User: My target is an N-acetylmuramoyl-L-alanine amidase from Arachidicoccus.

Target sequence: MTKNYYPELPVVDYHKTSIEMGVAIAALKAFDVSRQVKIAAYCIFRIESGNGKYGVNNNYIGAQADNNRWPDSLNQYIIGTAVKKENMTGKERRFLAFKDVSGSFAFLIDRILSRGLYVGGHCNVIADMDINDAQDWAVAYEKSWVYGSKTAKIPDSELRNILSIYKAGERVF

Starting minibinder: MSELFAIFQIALRRYLRYLAREGHDGASALLAALDSLSESEIEALFKQMFDEFGSPPFFFDDD

Backbone model:
């Protein structure tokens, strides 16, 4: 069997989910990774899901089944895929469905550890940045995930907002 | 600005940048106007994008 290939993953219904931040934080705390990785995952989770208000099948990060590019250890979290067609672009996407929020964190942590704040298909900005503190992380996040450009000019107000969320993470982890 | 308002603003920029790259009329205008939207308008627009894409702003790899 070729690894990381899941053409037979079950198709599951499109089901909106939400989660309280306290439950999400508890799930994230259970992962055996550094404090900095936990805080990064916390920030991304909050931004992607609107503080846990907006998920689908416990996928709070938009993780896709495309190319099946994940370690075998993550298979335990997956219960299937859901297909969604975008009306505005005509594109069709296959999203992962998870048993619970831990799947979202497992996939997010894997992406952070393997690629930093990589933004799929459009830039590799984070790999070139020296991240020493919360502000460096905030700049890297904005350039990588929000702007997709190493040369982007980041508004001070956006940096303050990202830094504020990061500081909230420092109080929790 | 509330923390939740800031969160939705950041996420909306990701959706709108994607739509602008795909040539969707109006996406660039919304990006330019993003800072002038109210808190209720920001969350309403985020929900509209979430419903359109069926997910949070998508989490891409390098393909």
């Amino acid at each position: 069997m070729t690894k990381n290939y899941y053409p037979e993953l079950p198709v599951v219904d499109y089901h909106k989910t939400s989660i309280e931040m306290g439950v999400a934080i508890a799930a994230l705390k259970a992962f055996d990774v550094s404090r900095q990785v936990k805080i990064a995952a916390y920030c991304i989770f909050r931004i992607e899901s609107g503080n846990g208000k907006y998920g689908v099948n416990n996928n709070y990060i938009g993780a896709q089944a495309d190319n099946n590019r994940w370690p075998d250890s993550l298979n335990q979290y997956i219960i299937g895929t859901a297909v969604k067609k975008e009306n505005m672009t005509g594109k069709e996407r296959r999203f992962l469905a998870f048993k619970d929020v831990s799947g979202s964190f497992a996939f997010l942590i894997d992406r952070i550890l393997s690629r930093g704040l990589y933004v799929g298909g459009h830039c590799n900005v984070i790999a070139d940045m020296d991240i020493n503190d919360a502000q460096d992380w905030a700049v890297a996040y904005e350039k990588s995930w929000v702007y997709g450009s190493k040369t982007a000019k980041i508004p001070d107000s956006e940096l303050r907002n990202i830094l504020s969320i990061y500081k909230a993470g420092e109080r929790v982890f | 600005m509330s923390e939740l308002f800031a969160i939705f603003q950041i996420a909306l920029r990701r959706y709108l940048r994607y739509l602008a790259r795909e040539g969707h009329d109006g996406a660039s205008a919304l990006l330019a106007a993003l800072d002038s939207l109210s808190e209720s308008e920001i969350e309403a627009l985020f929900k509209q994008m979430f419903d359109e894409f069926g997910s949070p702003p998508f989490f891409f790899d390098d393909d």

How does this 63-residue binder sit?

Advisor: Its first helix lies along target R46, I47, V146 and I165. Its third helix meets target Y54 and the stretch from E86 to M88, while its tail loop reaches target R111 and W145. All structures and binding changes here are computed, not measured.

User: What does E3K do in the first round?

Advisor: Predicted affinity is about the same, so the start remains the running best. Binder E3, in helix 1, forms a salt bridge with target R46. Lysine gives that up and sits near the like charge of target R171, suggesting the bridge is dispensable.

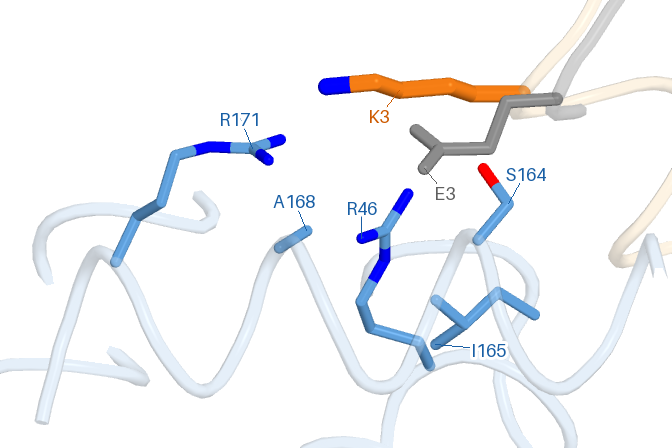
E3K beside target R46 and R171, with the old side chain gray, the new one orange and target residues blue. Only one of the repeated predictions is pictured each time, with dashes for its possible hydrogen bonds; the text follows the consensus of the predictions, so the two can differ.

User: And E43W+S55R?

Advisor: The pair scores far below the running best and is dropped. In helix 3, tryptophan loses a salt bridge to target K53 and a hydrogen bond to target Y54. The tail's new arginine pairs with target E48, but the binder shifts position. Neither swap can be blamed alone.

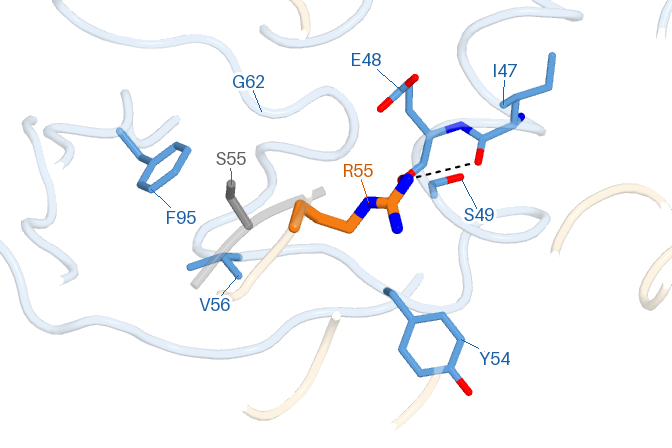
S55R among target E48, G62 and F95.

User: What about F50E?

Advisor: It is predicted to impair binding and is discarded. The helix 3 phenylalanine rests against target K16, Y54, G55 and V56. Glutamate forms a salt bridge with that lysine but leaves the glycine and valine, so covering this patch seems worth more than pairing charges.

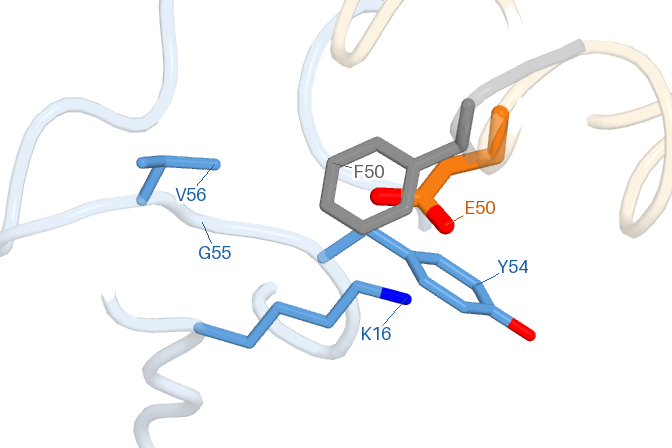
F50E with target K16, Y54, G55 and V56.

User: How does E52R fare?

Advisor: It scores about level and is not kept. Binder E52, in helix 3, hydrogen-bonds to the backbone of target N87 and M88. Arginine still meets both, the former through its own backbone, which may be why the charge reversal is tolerated.

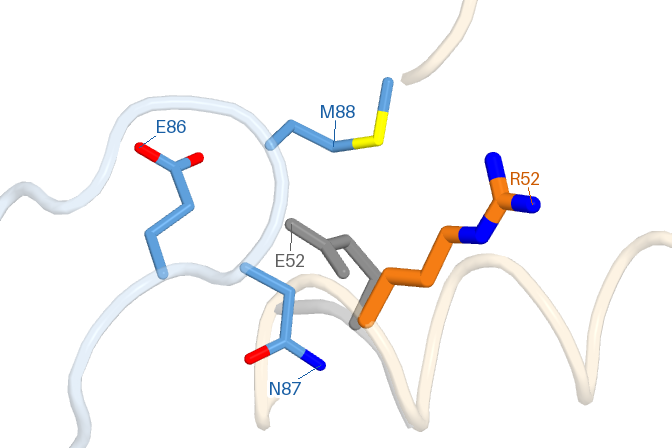
E52R beside target E86, N87 and M88.

User: And Y18R?

Advisor: Predicted binding hardly changes, so tyrosine stays. From helix 1 it hydrogen-bonds to target E86 and R93. Arginine makes a salt bridge with that glutamate but approaches the positive target K91 and R93, so attraction and repulsion may cancel.

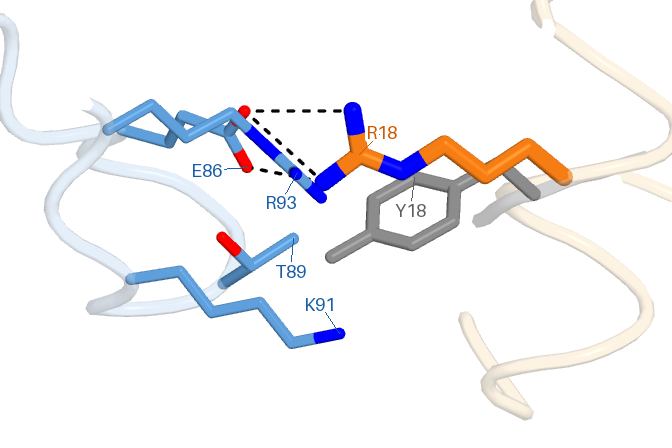
Y18R among target E86, K91 and R93.

User: What happens with R14H?

Advisor: It roughly ties with the running best and is set aside. Binder R14, in helix 1, pairs with target E48 and hydrogen-bonds to the backbone of target W145. Histidine keeps only a contact with target V146, though new tail contacts may compensate.

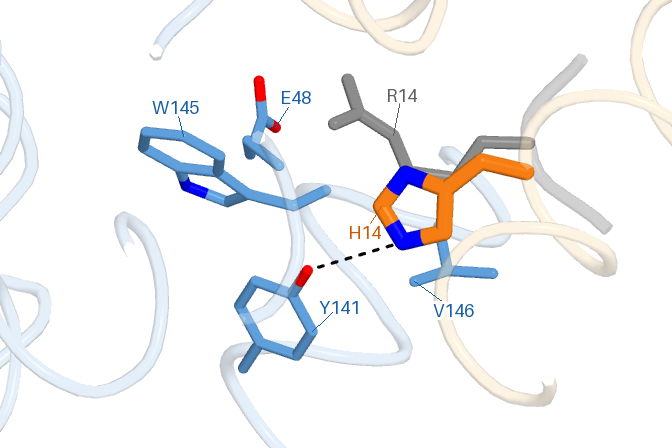
R14H with target E48, W145 and V146.

User: And R14A+P56K?

Advisor: Predicted affinity is again similar, and neither is kept. Alanine retains only the contact with target V146. Lysine just grazes target E48, whereas the tail's proline lies against target E48, Y60 and I61. The contacts don't explain why these losses cost so little.

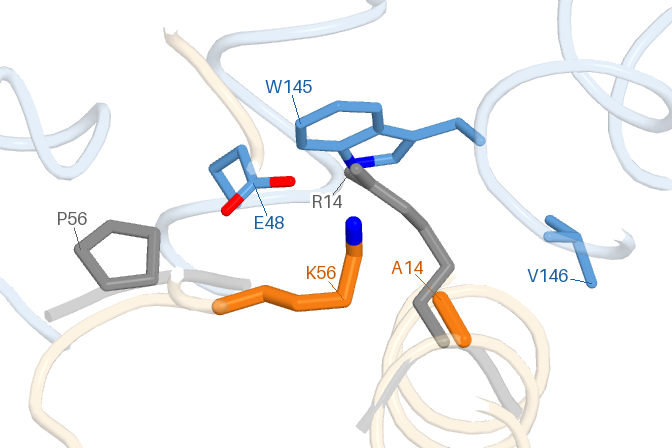
R14A+P56K near target E48, W145 and V146, with the old binder overlaid on the new pose.

User: What does A6L+K47M give?

Advisor: No real change in predicted binding, so the start stands. Leucine meets target N161 just as alanine does. In helix 3, methionine removes a positive charge near target K16 and leans on target Y54, without evident benefit to the pair.

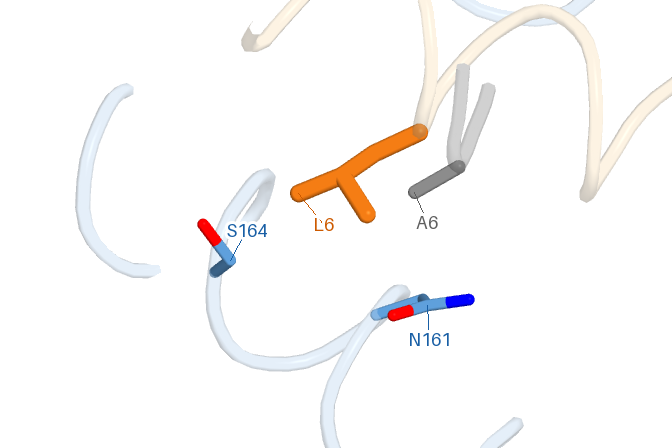
A6L beside target N161 and S164.

User: How about F58M?

Advisor: This swap is predicted to improve binding and gives a new running best. The tail's phenylalanine lies against target R93, while methionine settles against target R111 and W145. A flexible nonpolar chain may fit that surface better. Binder R14 also trades its backbone bond with target W145 for a hydrogen bond to target Y141.

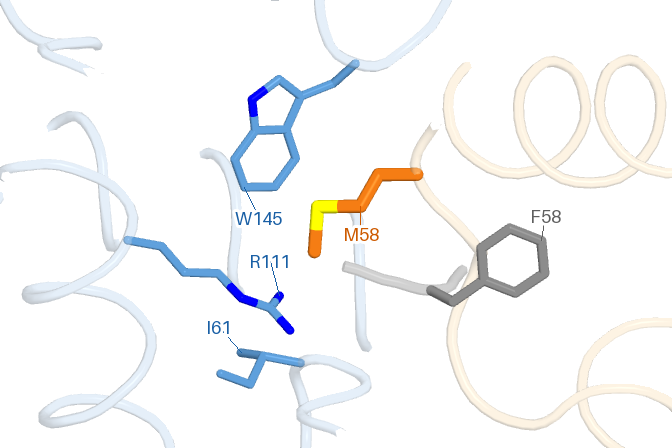
F58M near target I61, R111 and W145, with the old binder overlaid on the new pose.

User: Building on that, E3P+F53Y?

Advisor: Predicted affinity is lower, and both are dropped. Proline loses the salt bridge to target R46. Binder F53, in helix 3, now touches target E86 and M88, and tyrosine keeps only the former. This round cannot separate the two effects.

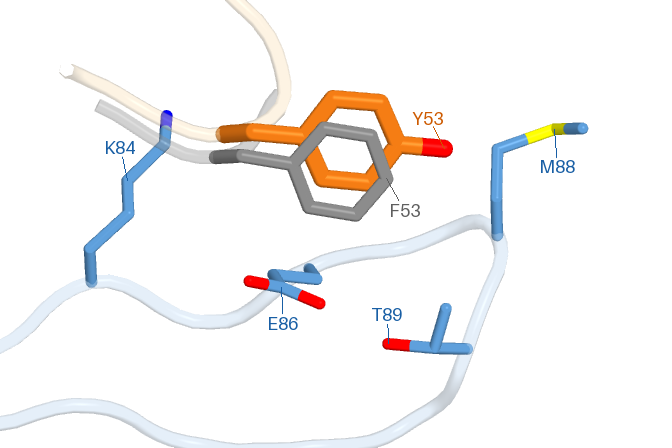
F53Y beside target E86, M88 and T89.

User: And D61M?

Advisor: It scores about even and is not adopted. The tail's aspartate only brushes target Q64 and R111 here. Methionine reaches target W145, but contacts elsewhere come and go, with no clear net gain.

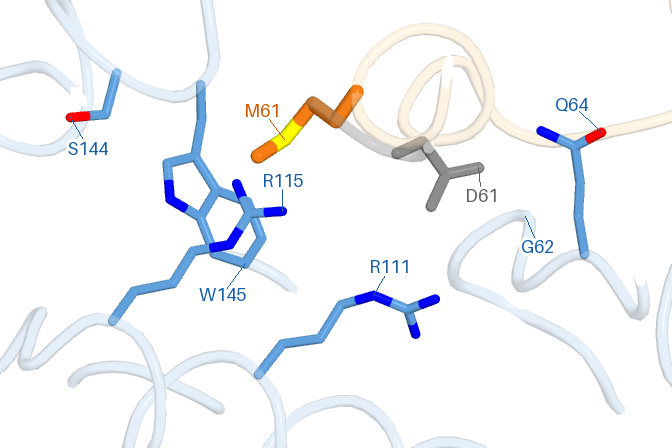
D61M among target Q64, R111 and W145.

User: What about I7A+A11G?

Advisor: The pair scores above the running best, and both swaps join F58M. Binder I7 touches target R46, I47 and I165, while alanine keeps only the first. Binder position 11 skims target I47 before and after. Smaller residues may let helix 1 seat better, since binder E3 gains a salt bridge to target R171 and binder L4 a backbone hydrogen bond to target N51. Neither swap can be credited alone.

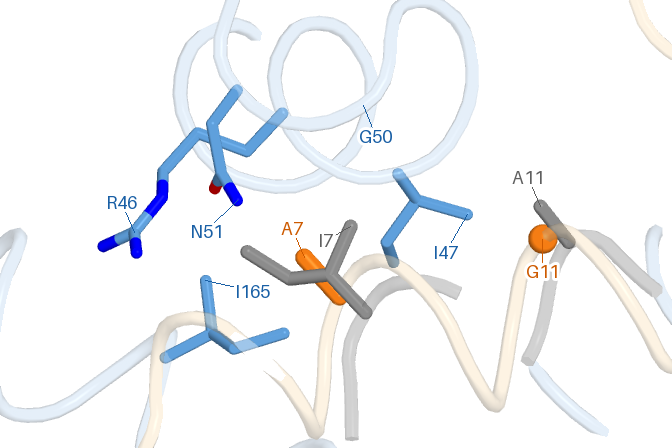
I7A+A11G with target R46, I47, N51 and I165.

User: What does F53Y do by itself?

Advisor: It is predicted to impair binding, so phenylalanine stays. As in the paired round, binder positions 53 and 19 both lose touch with target M88. The added hydroxyl probably disturbs this nonpolar cluster.

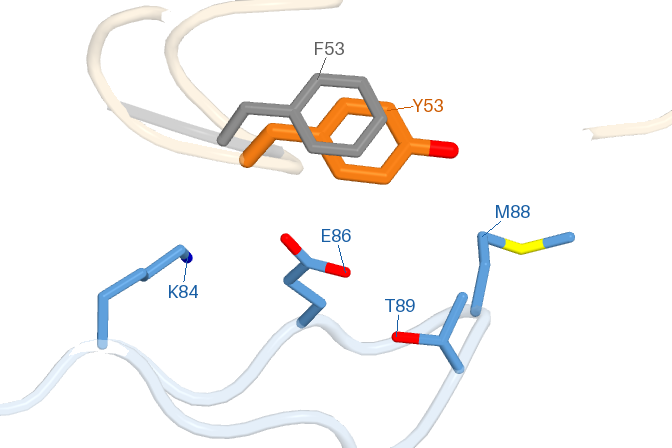
F53Y near target K84, E86 and M88.

User: And F8H?

Advisor: That scores below the running best and is rejected. Binder F8, in helix 1, covers target G50 and Y54. Histidine adds a hydrogen bond to target N51 but leaves the tyrosine, which seems to prefer a nonpolar ring as its neighbor.

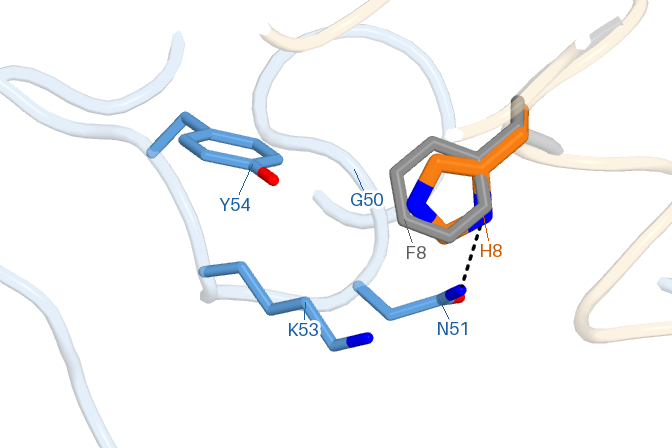
F8H beside target G50, N51 and Y54.

User: How does E3Q do?

Advisor: Predicted affinity holds steady, and glutamate stays. Glutamine replaces salt bridges to target R46 and R171 with hydrogen bonds to the former. As with E3K, the negative charge appears optional.

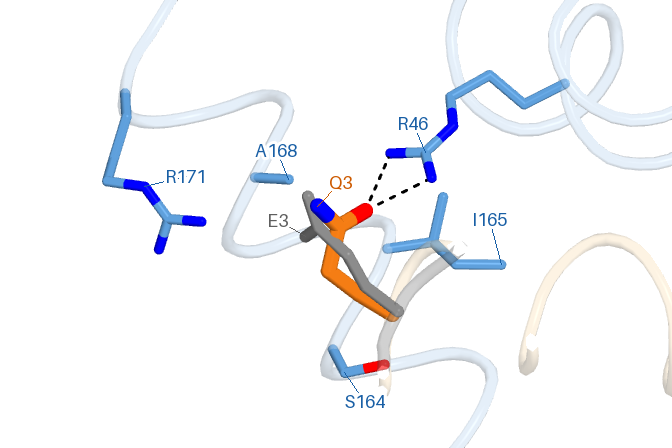
E3Q among target R46, S164 and R171.

User: What about I10P?

Advisor: Predicted affinity is lower, so it is not kept. Proline meets target I47, N161 and I162, just as isoleucine does. However, it lacks a backbone NH and probably distorts helix 1, where binder E3, A6 and R17 all lose contacts.

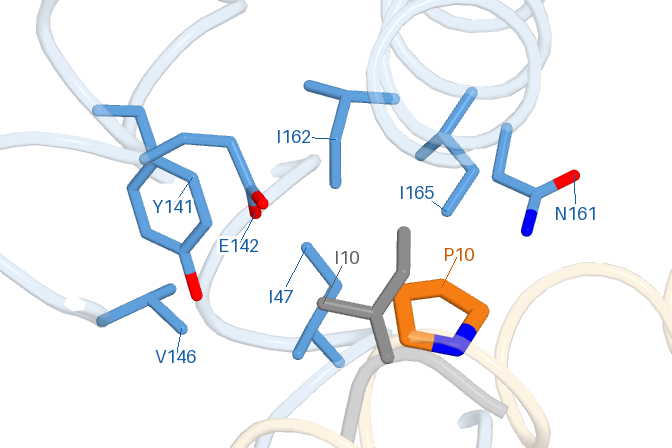
I10P with target I47, N161 and I162.

User: And G11Y?

Advisor: It is predicted to impair binding greatly, and glycine stays. Tyrosine presses on target I47 and E48, where glycine makes little contact, while binder A7, R17 and Y18 lose interactions. The bulky ring probably wedges helix 1 away from the target.

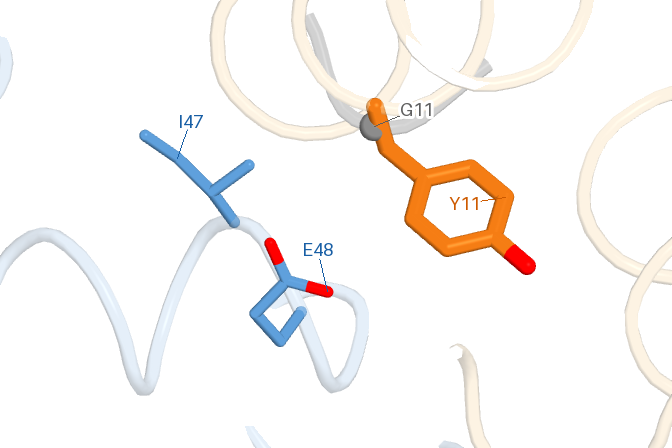
G11Y beside target I47 and E48.

User: What does A6V do?

Advisor: It scores much like the running best, which stays unchanged. Valine and alanine both rest on target N161 and I165, so the extra bulk finds no new partner. Binder E3 loses its hold on target S164 and R171 at no clear cost.

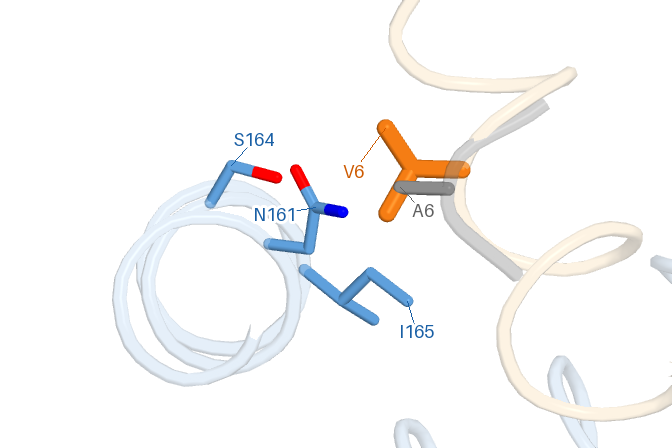
A6V near target N161, S164 and I165.

User: Which design is best overall?

Advisor: The one carrying I7A+A11G+F58M. Its predicted affinity is far higher than the start's, and its interface is modelled with confidence.

Final sequence: MSELFAAFQIGLRRYLRYLAREGHDGASALLAALDSLSESEIEALFKQMFDEFGSPPMFFDDD

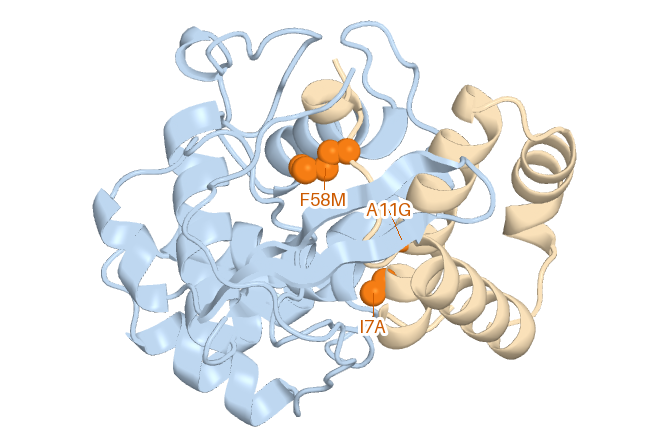
The final complex, with the target pale blue, the binder pale orange and side chains that differ from the start as orange spheres.

User: So what does this target want from a binder?

Advisor: The predictions favor a regular first helix with small residues facing target R46 and I47: binder A7 and G11, supported as a pair, alongside I10. They favor phenylalanine at binder positions 8 and 50 around target Y54, and at binder position 53 against target M88. In the tail, they prefer a flexible methionine at position 58, beside target W145.

Binder positions 3, 6, 14, 18, 47, 52, 56 and 61 tolerate the swaps tried, so several salt bridges appear to matter less than fit. The predictions argue against making those three phenylalanines more polar, and against proline at binder position 10, a bulky ring at 11 and the combination E43W+S55R.